Mutations in a minibinder for an EAL domain-containing protein

Target, an EAL domain-containing protein from Enterobacterales (possibly one domain of a longer chain): PSCMAARREKERETVARSVRTAMQEGRLRIVFQPVYDIARRSLHGFECLSRFDMEPVRPPDQWFIAAHGVGLGMELELHAIRTALSSLHCFPAGLLFNVNCSPDFILSGRLQALLEEGTDVSRIVLEVTEHAAVSDYAALARALQPLRARGTRLA
Starting binder, a minibinder of 72 residues: MIRLEGIEIEINEDGEIEFNYDGETVRVSDDEDYVLSITDEDGDTTNVKEEDLDPPEKVVLEIYLEIMERMQ

The two are predicted to dock like this:
């Protein structure tokens, strides 16, 4: 048991170091994928997506899963969303930005606190991830109500 | 609404919009003869005339023009 426990702990330490490096050394970038309104033949906005410039090569969702496994999931999510929000001023008004966020991030109050730092929340469309894991939809709805009252949309 | 997978926009260090498609960087050209400059992974640039645009390149140009029009 001690051999397996030691291996597991070393693997956790390696993952944690990689996740911290992604945040501290700017290896997480945000790209904007166009969302097009076919009926109006016009640009609707963008989805904000994370890209990781580091080894080992993993799909973005696998980086968030790995971060969750070592207790850094909300920190990585906070970093990704903050980075996306920092670029919104570079885009013209009227375009909407789809931001992916987990139920736990919303329930923790971190999303709300982040958006209060100066973001025009009416530009944001929230895409809630991990829908099947939500056990208290009423709590989630209550947490989102103030943002929705200020114009935040829910996908 | 549809997501245009394969087309990504990034804001560079100068605050400028850059398009990425299929591993290449696509910039809108201000040259009178070309509308796009496409730089591949090796750093080689190809200039493309409007009549020579393929469907994905036409979409990139259309999106760029819509963004620039709204910036006014």
């Amino acid at each position: 048991p001690s051999c397996m426990a030691a291996r597991r702990e070393k693997e956790r330490e390696t993952v944690a170091r990689s996740v911290r490096t992604a945040m501290q050394e700017g290896r997480l970038r945000i790209v904007f994928q166009p969302v097009y309104d076919i009926a109006r033949r016009s640009l609707h906005g963008f989805e904000c997506l994370s890209r990781f410039d580091m080894e080992p090569v993993r799909p973005p969702d696998q980086w968030f899963i790995a971060a969750h496994g070592v207790g850094l999931g909300m920190e990585l999510e906070l970093h990704a969303i903050r980075t996306a929000l920092s670029s919104l001023h570079c885009f013209p008004a009227g375009l909407l930005f789809n931001v992916n966020c987990s139920p736990d991030f919303i329930l923790s109050g971190r999303l709300q606190a982040l958006l209060e730092e100066g973001t025009d929340v009416s530009r944001i469309v929230l895409e809630v991830t991990e829908h099947a894991a939500v056990s208290d939809y009423a709590a989630l709805a209550r947490a989102l109500q103030p943002l929705r009252a200020r114009g935040t949309r829910l996908a | 609404m549809i997501r245009l997978e394969g087309i990504e926009i990034e804001i560079n260090e100068d605050g400028e919009i850059e398009f990425n498609y299929d591993g290449e960087t696509v910039r809108v050209s201000d040259d009178e003869d070309y509308v796009l400059s496409i730089t591949d992974e090796d750093g080689d640039t190809t200039n493309v005339k409007e009549e020579d645009l393929d469907p994905p390149e036409k979409v990139v140009l259309e999106i760029y023009l819509e963004i620039m029009e709204r910036m006014q």

EAL domains are best known for breaking down the bacterial signalling molecule cyclic di-GMP. The binder sits against a target strand running from R29 to D37, the neighbouring stretch from R41 to R51, and a loop around F91, P92 and L95. This surface mixes greasy residues (F32, P34, L43, F46, F91) with charged ones: R29, R41 and R51 are positive, E47 is negative.

Three parts of the binder meet it. An N-terminal loop (M1 to I7) lies along target residues P34 to H44, with I2 and L4 making backbone hydrogen bonds to Y36 and P34. Strand 1 (E8 to I11) runs beside R29 to F32, its acids facing arginines and its isoleucines facing greasy residues. Helix 1 (from about V59 to M71) covers L43, P92 and L95.

Each mutant below is compared with the baseline, meaning the best design so far; a mutant replaces the baseline only if it is predicted to bind better. The structures and the binding outcomes are all computed, not measured, and any of them could be mistaken.

Q: True or false: the M1->H, I9->Y mutant would outperform the baseline in binding the target.
A: False; it is predicted to underperform by a wide margin, so the baseline stays. In the loop, H1 keeps M1's contacts with V35, D37 and H44 and adds a hydrogen bond to H44. In strand 1, I9 sits against F32, F46 and F91. Y9 keeps the backbone hydrogen bond with F32 and the contact with F46, but trades the F32 and F91 packing for P34. A likely reason is that a bulkier, more polar side chain suits this greasy spot less well, though the two mutations were not tested apart.

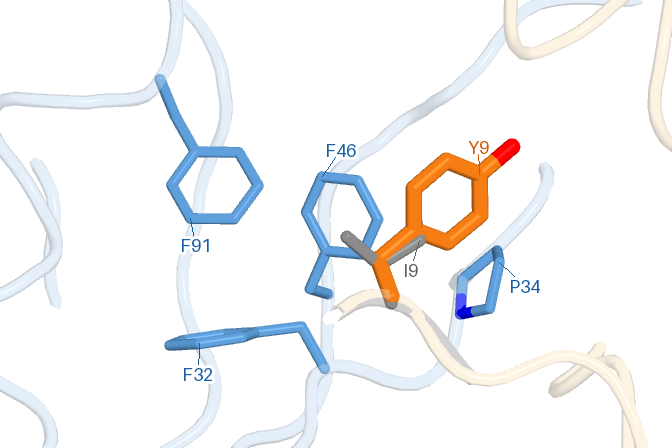
Close-up of I9->Y, with the old side chain gray, the new one orange and target residues F32, P34, F46 and F91 blue. Here and below, any dashes link polar atoms that lie close in one sampled model; the text follows the consensus of the predictions, so the two can differ.

Q: Thinking about R3->N, E10->D and M71->H for the binder. Worth it?
A: Probably not; binding is predicted to fall, and the baseline stays. Loop residue R3 forms salt bridges with the target's E47 and E127, while N3 has only hydrogen bonds to Q33 and E47. In strand 1, D10 keeps the salt bridge with R29 but loses the packing on R29 and V31. At the end of the helix, H71 still rests on P92. The loss may come from weaker charge pairing and the shorter acid's reduced contact, but the mutant cannot say which counts more.

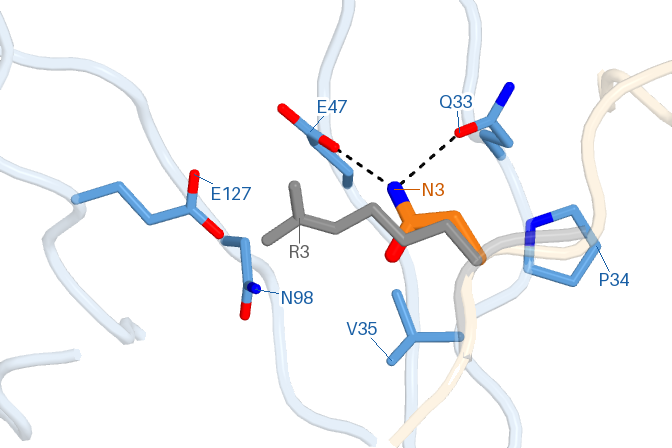
Close-up of R3->N, with target residues Q33, P34, V35, E47, N98 and E127.

Q: Does combining L4->W, E5->Q and I7->L help or hurt?
A: Hurts, and by a large margin in the prediction; the baseline stays. All three sit in the loop. L4 packs on P34 and Y36 and has a backbone hydrogen bond with P34; W4 loses that bond and only grazes Q33, P34 and Y36. E5 had little contact to lose, and L7 stays on P34 just as I7 did. The large tryptophan probably fits poorly where leucine lay snugly.

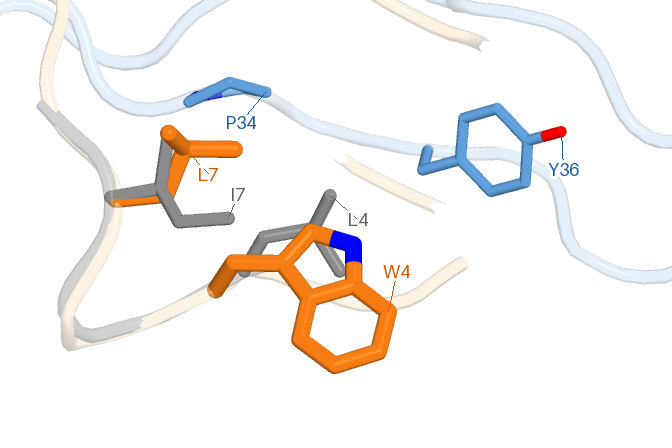
Close-up of L4->W and I7->L, with target residues P34 and Y36.

Q: True or false: the R3->E, E62->R, I63->P mutant would outperform the baseline.
A: False; it is predicted to underperform, and the baseline stays. E3 puts a negative charge near the target's E47 and E127, where R3 had paired with both. On the helix, R62 gains packing on Y36, while P63 keeps P34 but loses L43. Nearby, I67 picks up F46. Repulsion between like charges at position 3 is a plausible cause, though the proline in the helix may contribute too.

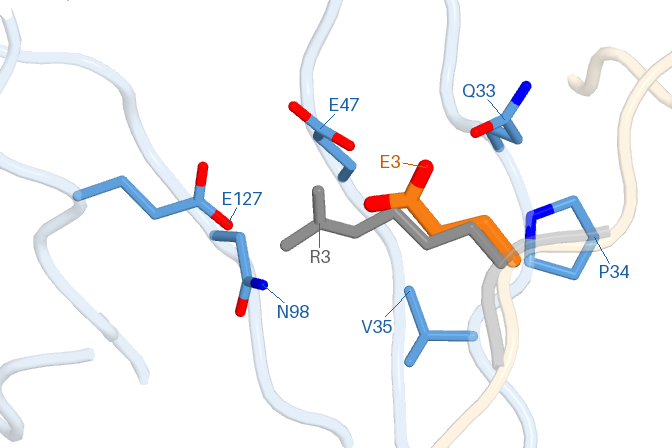
Close-up of R3->E, with target residues Q33, P34, V35, E47, N98 and E127.

Q: Thinking about R3->N, L4->Y and R70->Y for the binder. Worth it?
A: Probably not; a large drop in binding is predicted, and the baseline stays. In the baseline, R3 pairs with E47 and E127, L4 covers P34 and Y36, and the helix's R70 hydrogen-bonds to the backbone of L43 while packing on P92 and L95. For this mutant the modelling settles on no trustworthy placement, so its new contacts cannot be read, and the cause stays open.

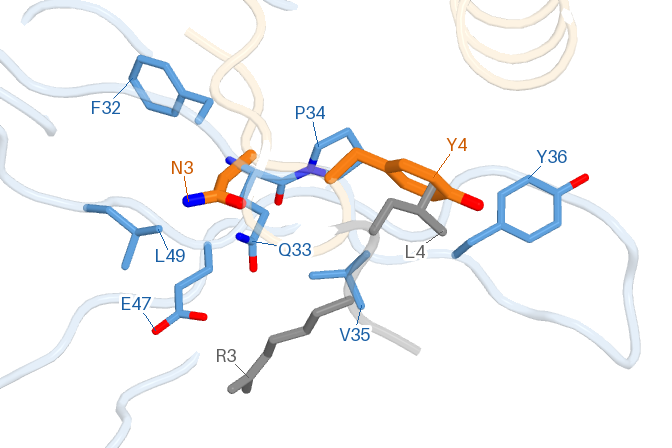
Close-up of R3->N and L4->Y, the variant laid onto the earlier design's pose, with target residues F32, Q33, P34, V35, Y36, E47 and L49.

Q: Does combining I2->D, E62->D and I67->Y help or hurt?
A: Hurts, according to the prediction; the baseline stays. D2 keeps both the backbone hydrogen bond with Y36 and the contact with I38. On the helix, D62 gains a salt bridge with R41. Y67 gives up L43 for F91 and a hydrogen bond to the backbone of C90, while V59 and I63 newly reach Y36. On paper these are mostly gains. One possible reason for the loss is that a charged D2 suits greasy I38 less than isoleucine did, but the contacts do not settle it.

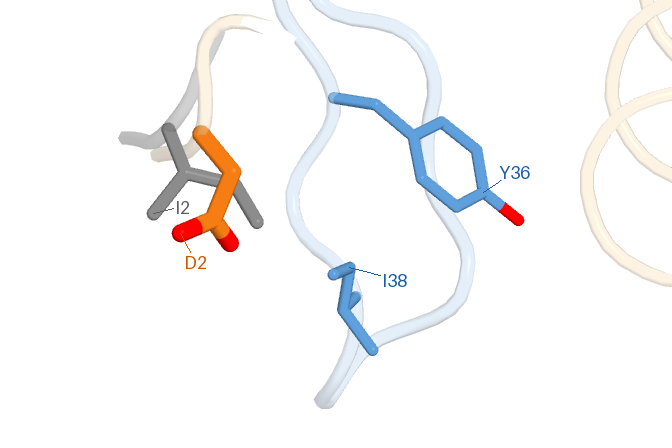
Close-up of I2->D, with target residues Y36 and I38.

Q: True or false: the I2->K, R3->P, R70->D mutant would outperform the baseline.
A: False; it is predicted to underperform by a wide margin, and the baseline stays. K2 holds the same contacts as I2. P3 loses the salt bridges with E47 and E127 and only brushes Q33, P34 and V35. On the helix, D70 keeps P92 but loses L95 and the hydrogen bond to the backbone of L43. Aspartate is much shorter than arginine, which probably explains the lost reach at position 70; how much each mutation costs is unknown.

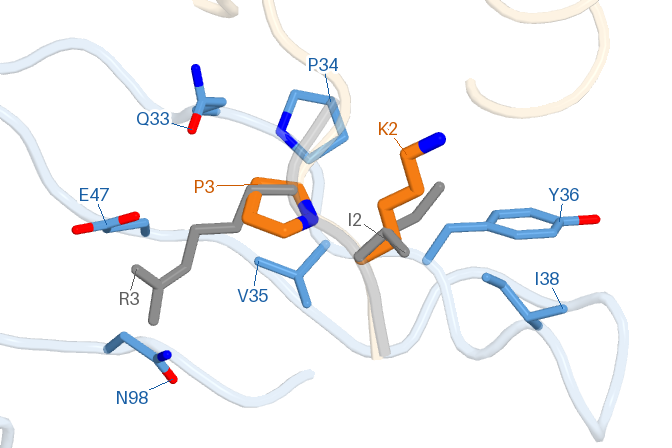
Close-up of R3->P and I2->K, with target residues Q33, P34, V35, Y36, I38, E47 and N98.

Q: Thinking about E5->I, E8->R and E66->Y for the binder. Worth it?
A: Probably not; binding is predicted to fall, and the baseline stays. I5 touches Q33 as lightly as E5 did. In strand 1, E8 pairs with the target's R51, whereas R8 brings a second positive charge close to it. On the helix, Y66 gains L95 but loses S42 and the hydrogen bond to the backbone of L43, and R70 loses its own bond there as well. Charge repulsion at R51 is a likely part of the cost.

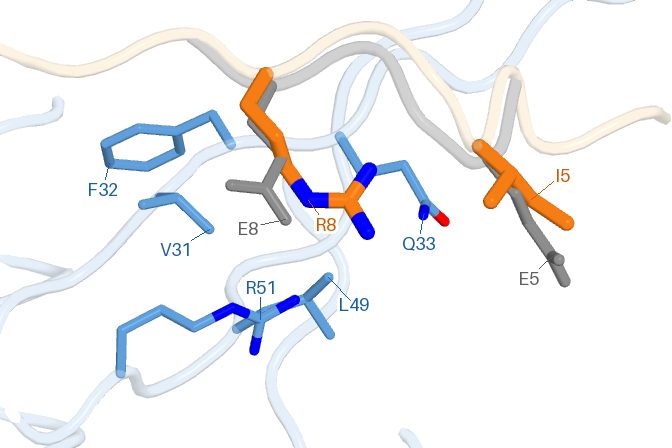
Close-up of E8->R and E5->I, with target residues V31, F32, Q33, L49 and R51.

Q: Does combining L4->S and E5->R help or hurt?
A: Hurts, with a large predicted loss; the baseline stays. S4 keeps the backbone hydrogen bond with P34 and some packing there, but no longer reaches Y36. R5 has the same faint contact with Q33 as E5. The likeliest reason is that small, polar serine leaves greasy surface uncovered that leucine had filled.

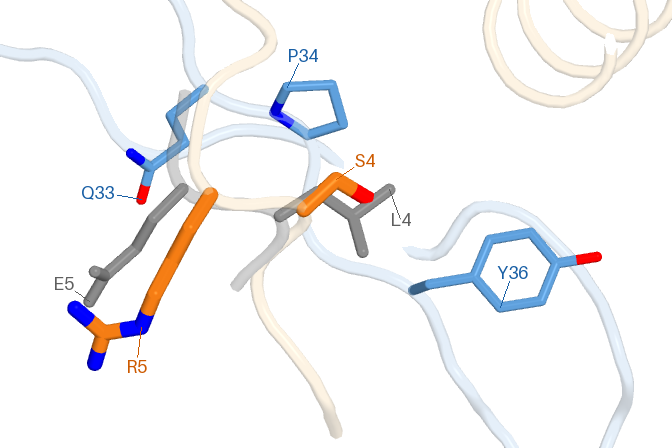
Close-up of L4->S and E5->R, with target residues Q33, P34 and Y36.

Q: True or false: the E5->R, I67->Y, R70->L mutant would outperform the baseline.
A: False; it is predicted to underperform by a wide margin, and the baseline stays. R5 gains a backbone hydrogen bond to Q33 and packs on it. On the helix, Y67 keeps P92 but loses L43, and L70 stays on P92 and L95 but cannot make R70's hydrogen bond to the backbone of L43. I63 gains Y36. The lost bond is a reasonable suspect, since leucine's side chain has no polar group, but Y67 changed at the same time.

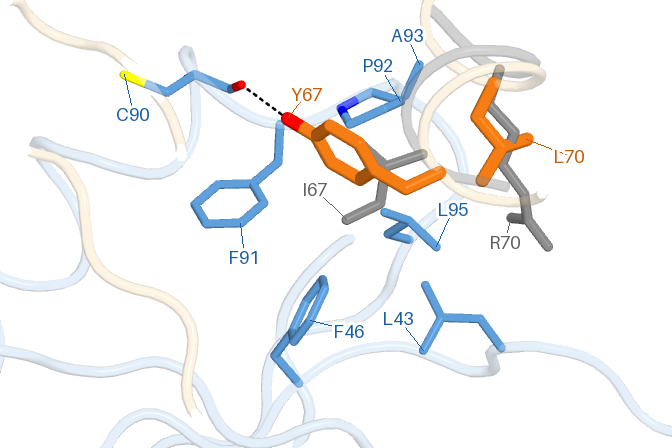
Close-up of I67->Y and R70->L, with target residues L43, F46, C90, F91, P92, A93 and L95.

Q: Thinking about E8->P and M71->R for the binder. Worth it?
A: Probably not; a large drop in binding is predicted, and the baseline stays. P8 still packs on V31 but has no charge to pair with R51. R71 keeps P92 and adds a hydrogen bond to the backbone of C90. Elsewhere R3 gains Q33, while I9 loses F91. The missing salt bridge may matter, and proline is also a poor fit for most strands.

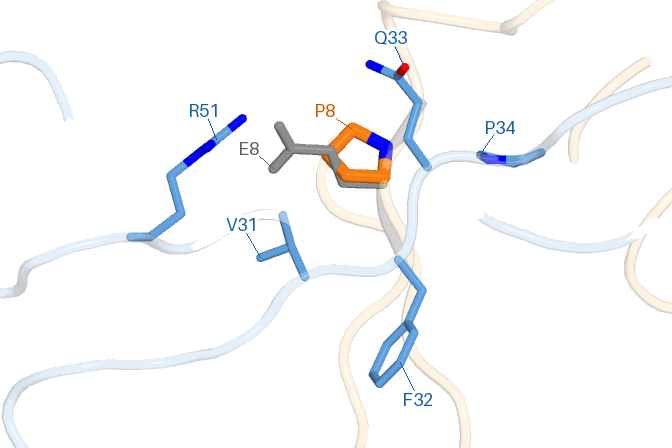
Close-up of E8->P, with target residues V31, F32, Q33, P34 and R51.

Q: Does combining I63->V and E66->Q help or hurt?
A: Helps; binding is predicted to improve, and this mutant becomes the new baseline. Both sit on the helix. V63 keeps I63's packing on P34 and L43. Q66 keeps E66's packing on S42 and L43 and its hydrogen bond to the backbone of L43, and adds hydrogen bonds to Y36 and to the backbone of R41. I67 also gains F46. The neutral amide probably suits this cluster of polar partners better than a charged acid, though V63 came along with it.

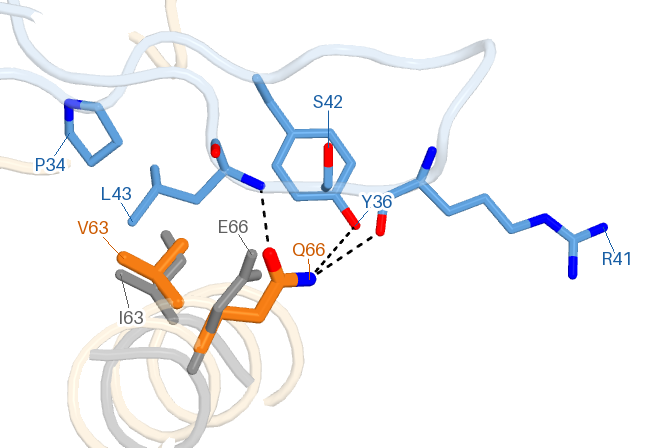
Close-up of E66->Q and I63->V, with target residues P34, Y36, R41, S42 and L43.

Q: True or false: the L4->Y, E8->L mutant would outperform the new baseline.
A: False; it is predicted to underperform, and the baseline stays. Y4 keeps the backbone hydrogen bond with P34 and the packing on Y36, but no longer packs on P34. L8 packs on V31 and Q33 without E8's salt bridge to R51. R3 gains V35. Losing the charge pair is one likely reason, but the change at position 4 cannot be separated from it.

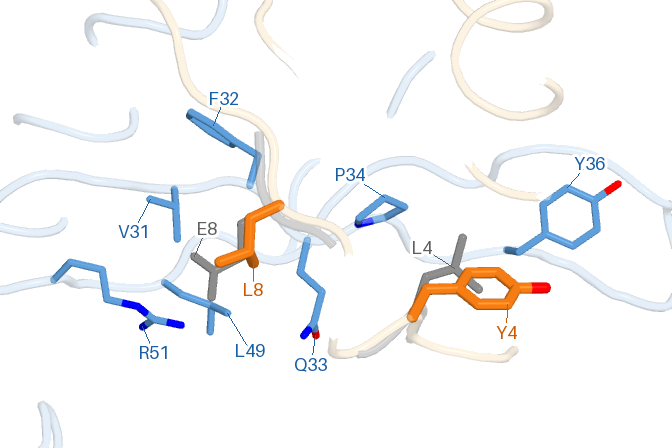
Close-up of L4->Y and E8->L, with target residues V31, F32, Q33, P34, Y36, L49 and R51.

Q: Thinking about M1->F, E10->P and R70->Y for the binder. Worth it?
A: Probably not; a large drop in binding is predicted, and the baseline stays. F1 keeps all of M1's contacts. P10 loses the salt bridge with R29 and barely meets V31, though its neighbour I11 gains F32. Y70 still packs on P92 and L95 but lacks the hydrogen bond to the backbone of L43. The lost polar contacts at positions 10 and 70 are the plausible causes, in unknown proportion.

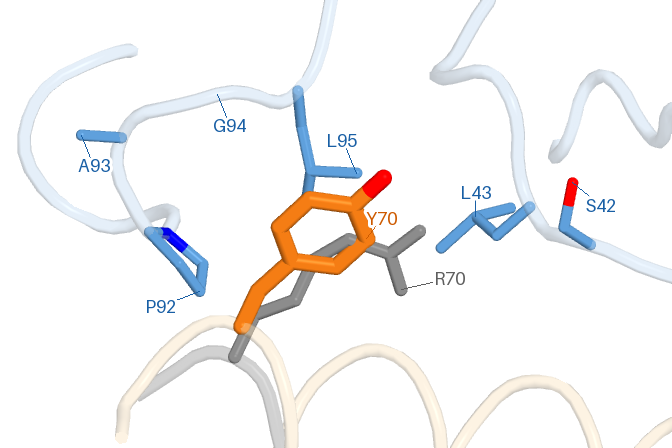
Close-up of R70->Y, with target residues S42, L43, P92, A93, G94 and L95.

Q: Does combining E5->D, I11->A and Q66->E help or hurt?
A: Hurts, in the prediction; the baseline stays. D5 changes almost nothing at Q33. In strand 1, A11 keeps C90 but loses F91. On the helix, E66 returns to the starting residue and loses the hydrogen bonds to Y36 and the backbone of R41. Alanine's small side chain probably leaves F91 less covered, and the change at position 66 may add to the loss.

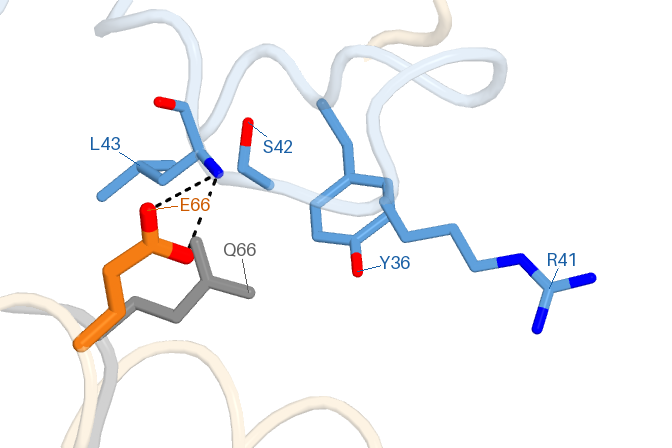
Close-up of Q66->E, with target residues Y36, R41, S42 and L43.

Q: True or false: the R3->P, V60->I, L65->K mutant would outperform the baseline.
A: True; it is predicted to outperform it, and it becomes the new baseline. P3 gives up the salt bridges with E47 and E127 and packs on Q33 instead. Helix positions 60 and 65 have no steady target contact before or after. M71 gains F91, and M1 loses V35. These contacts do not clearly explain the gain. R3->P also appeared in a mutant predicted to be far worse, alongside I2->K and R70->D, so its effect alone remains unknown.

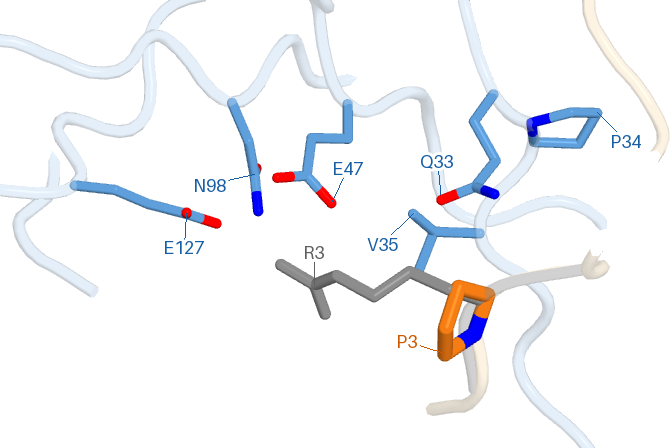
Close-up of R3->P, with target residues Q33, P34, V35, E47, N98 and E127.

That last mutant is the best design overall, predicted to bind better than the start. It differs from it by R3->P, V60->I, I63->V, L65->K and E66->Q.

Final binder: MIPLEGIEIEINEDGEIEFNYDGETVRVSDDEDYVLSITDEDGDTTNVKEEDLDPPEKVILEVYKQIMERMQ

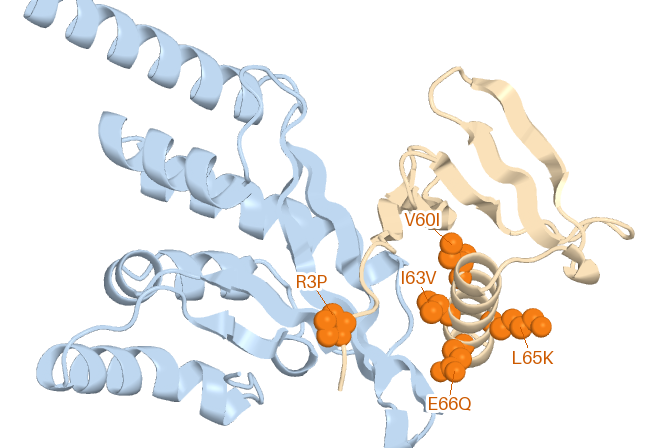
The whole final complex, with the target pale blue, the binder pale orange and the side chains that differ from the start shown as orange spheres.

What does this target want from a binder? In the loop, the predictions favor a medium-sized greasy residue at position 4, over P34 and Y36: tryptophan, tyrosine and serine all came in losing mutants. Isoleucine at position 2, against I38, also outlasted aspartate and lysine. Position 3 is less clear, since the arginine that pairs with E47 and E127 proved replaceable by proline in one setting but not in another.

In strand 1, the predictions favor acids at positions 8 and 10, facing R51 and R29, and isoleucines at 9 and 11, against F32, F46, F91 and C90. Avoid a positive charge near R51, and be wary of proline in this strand.

On the helix, glutamine at 66 looks best placed to serve Y36, R41 and L43, and small greasy residues suit 63 and 67. Arginine at 70 both packs on P92 and L95 and bonds to L43; every replacement lost that bond, and every mutant carrying one was predicted to be far worse. Nearly all these mutations were tested in company, so treat each preference as a lead to test singly, not a settled rule.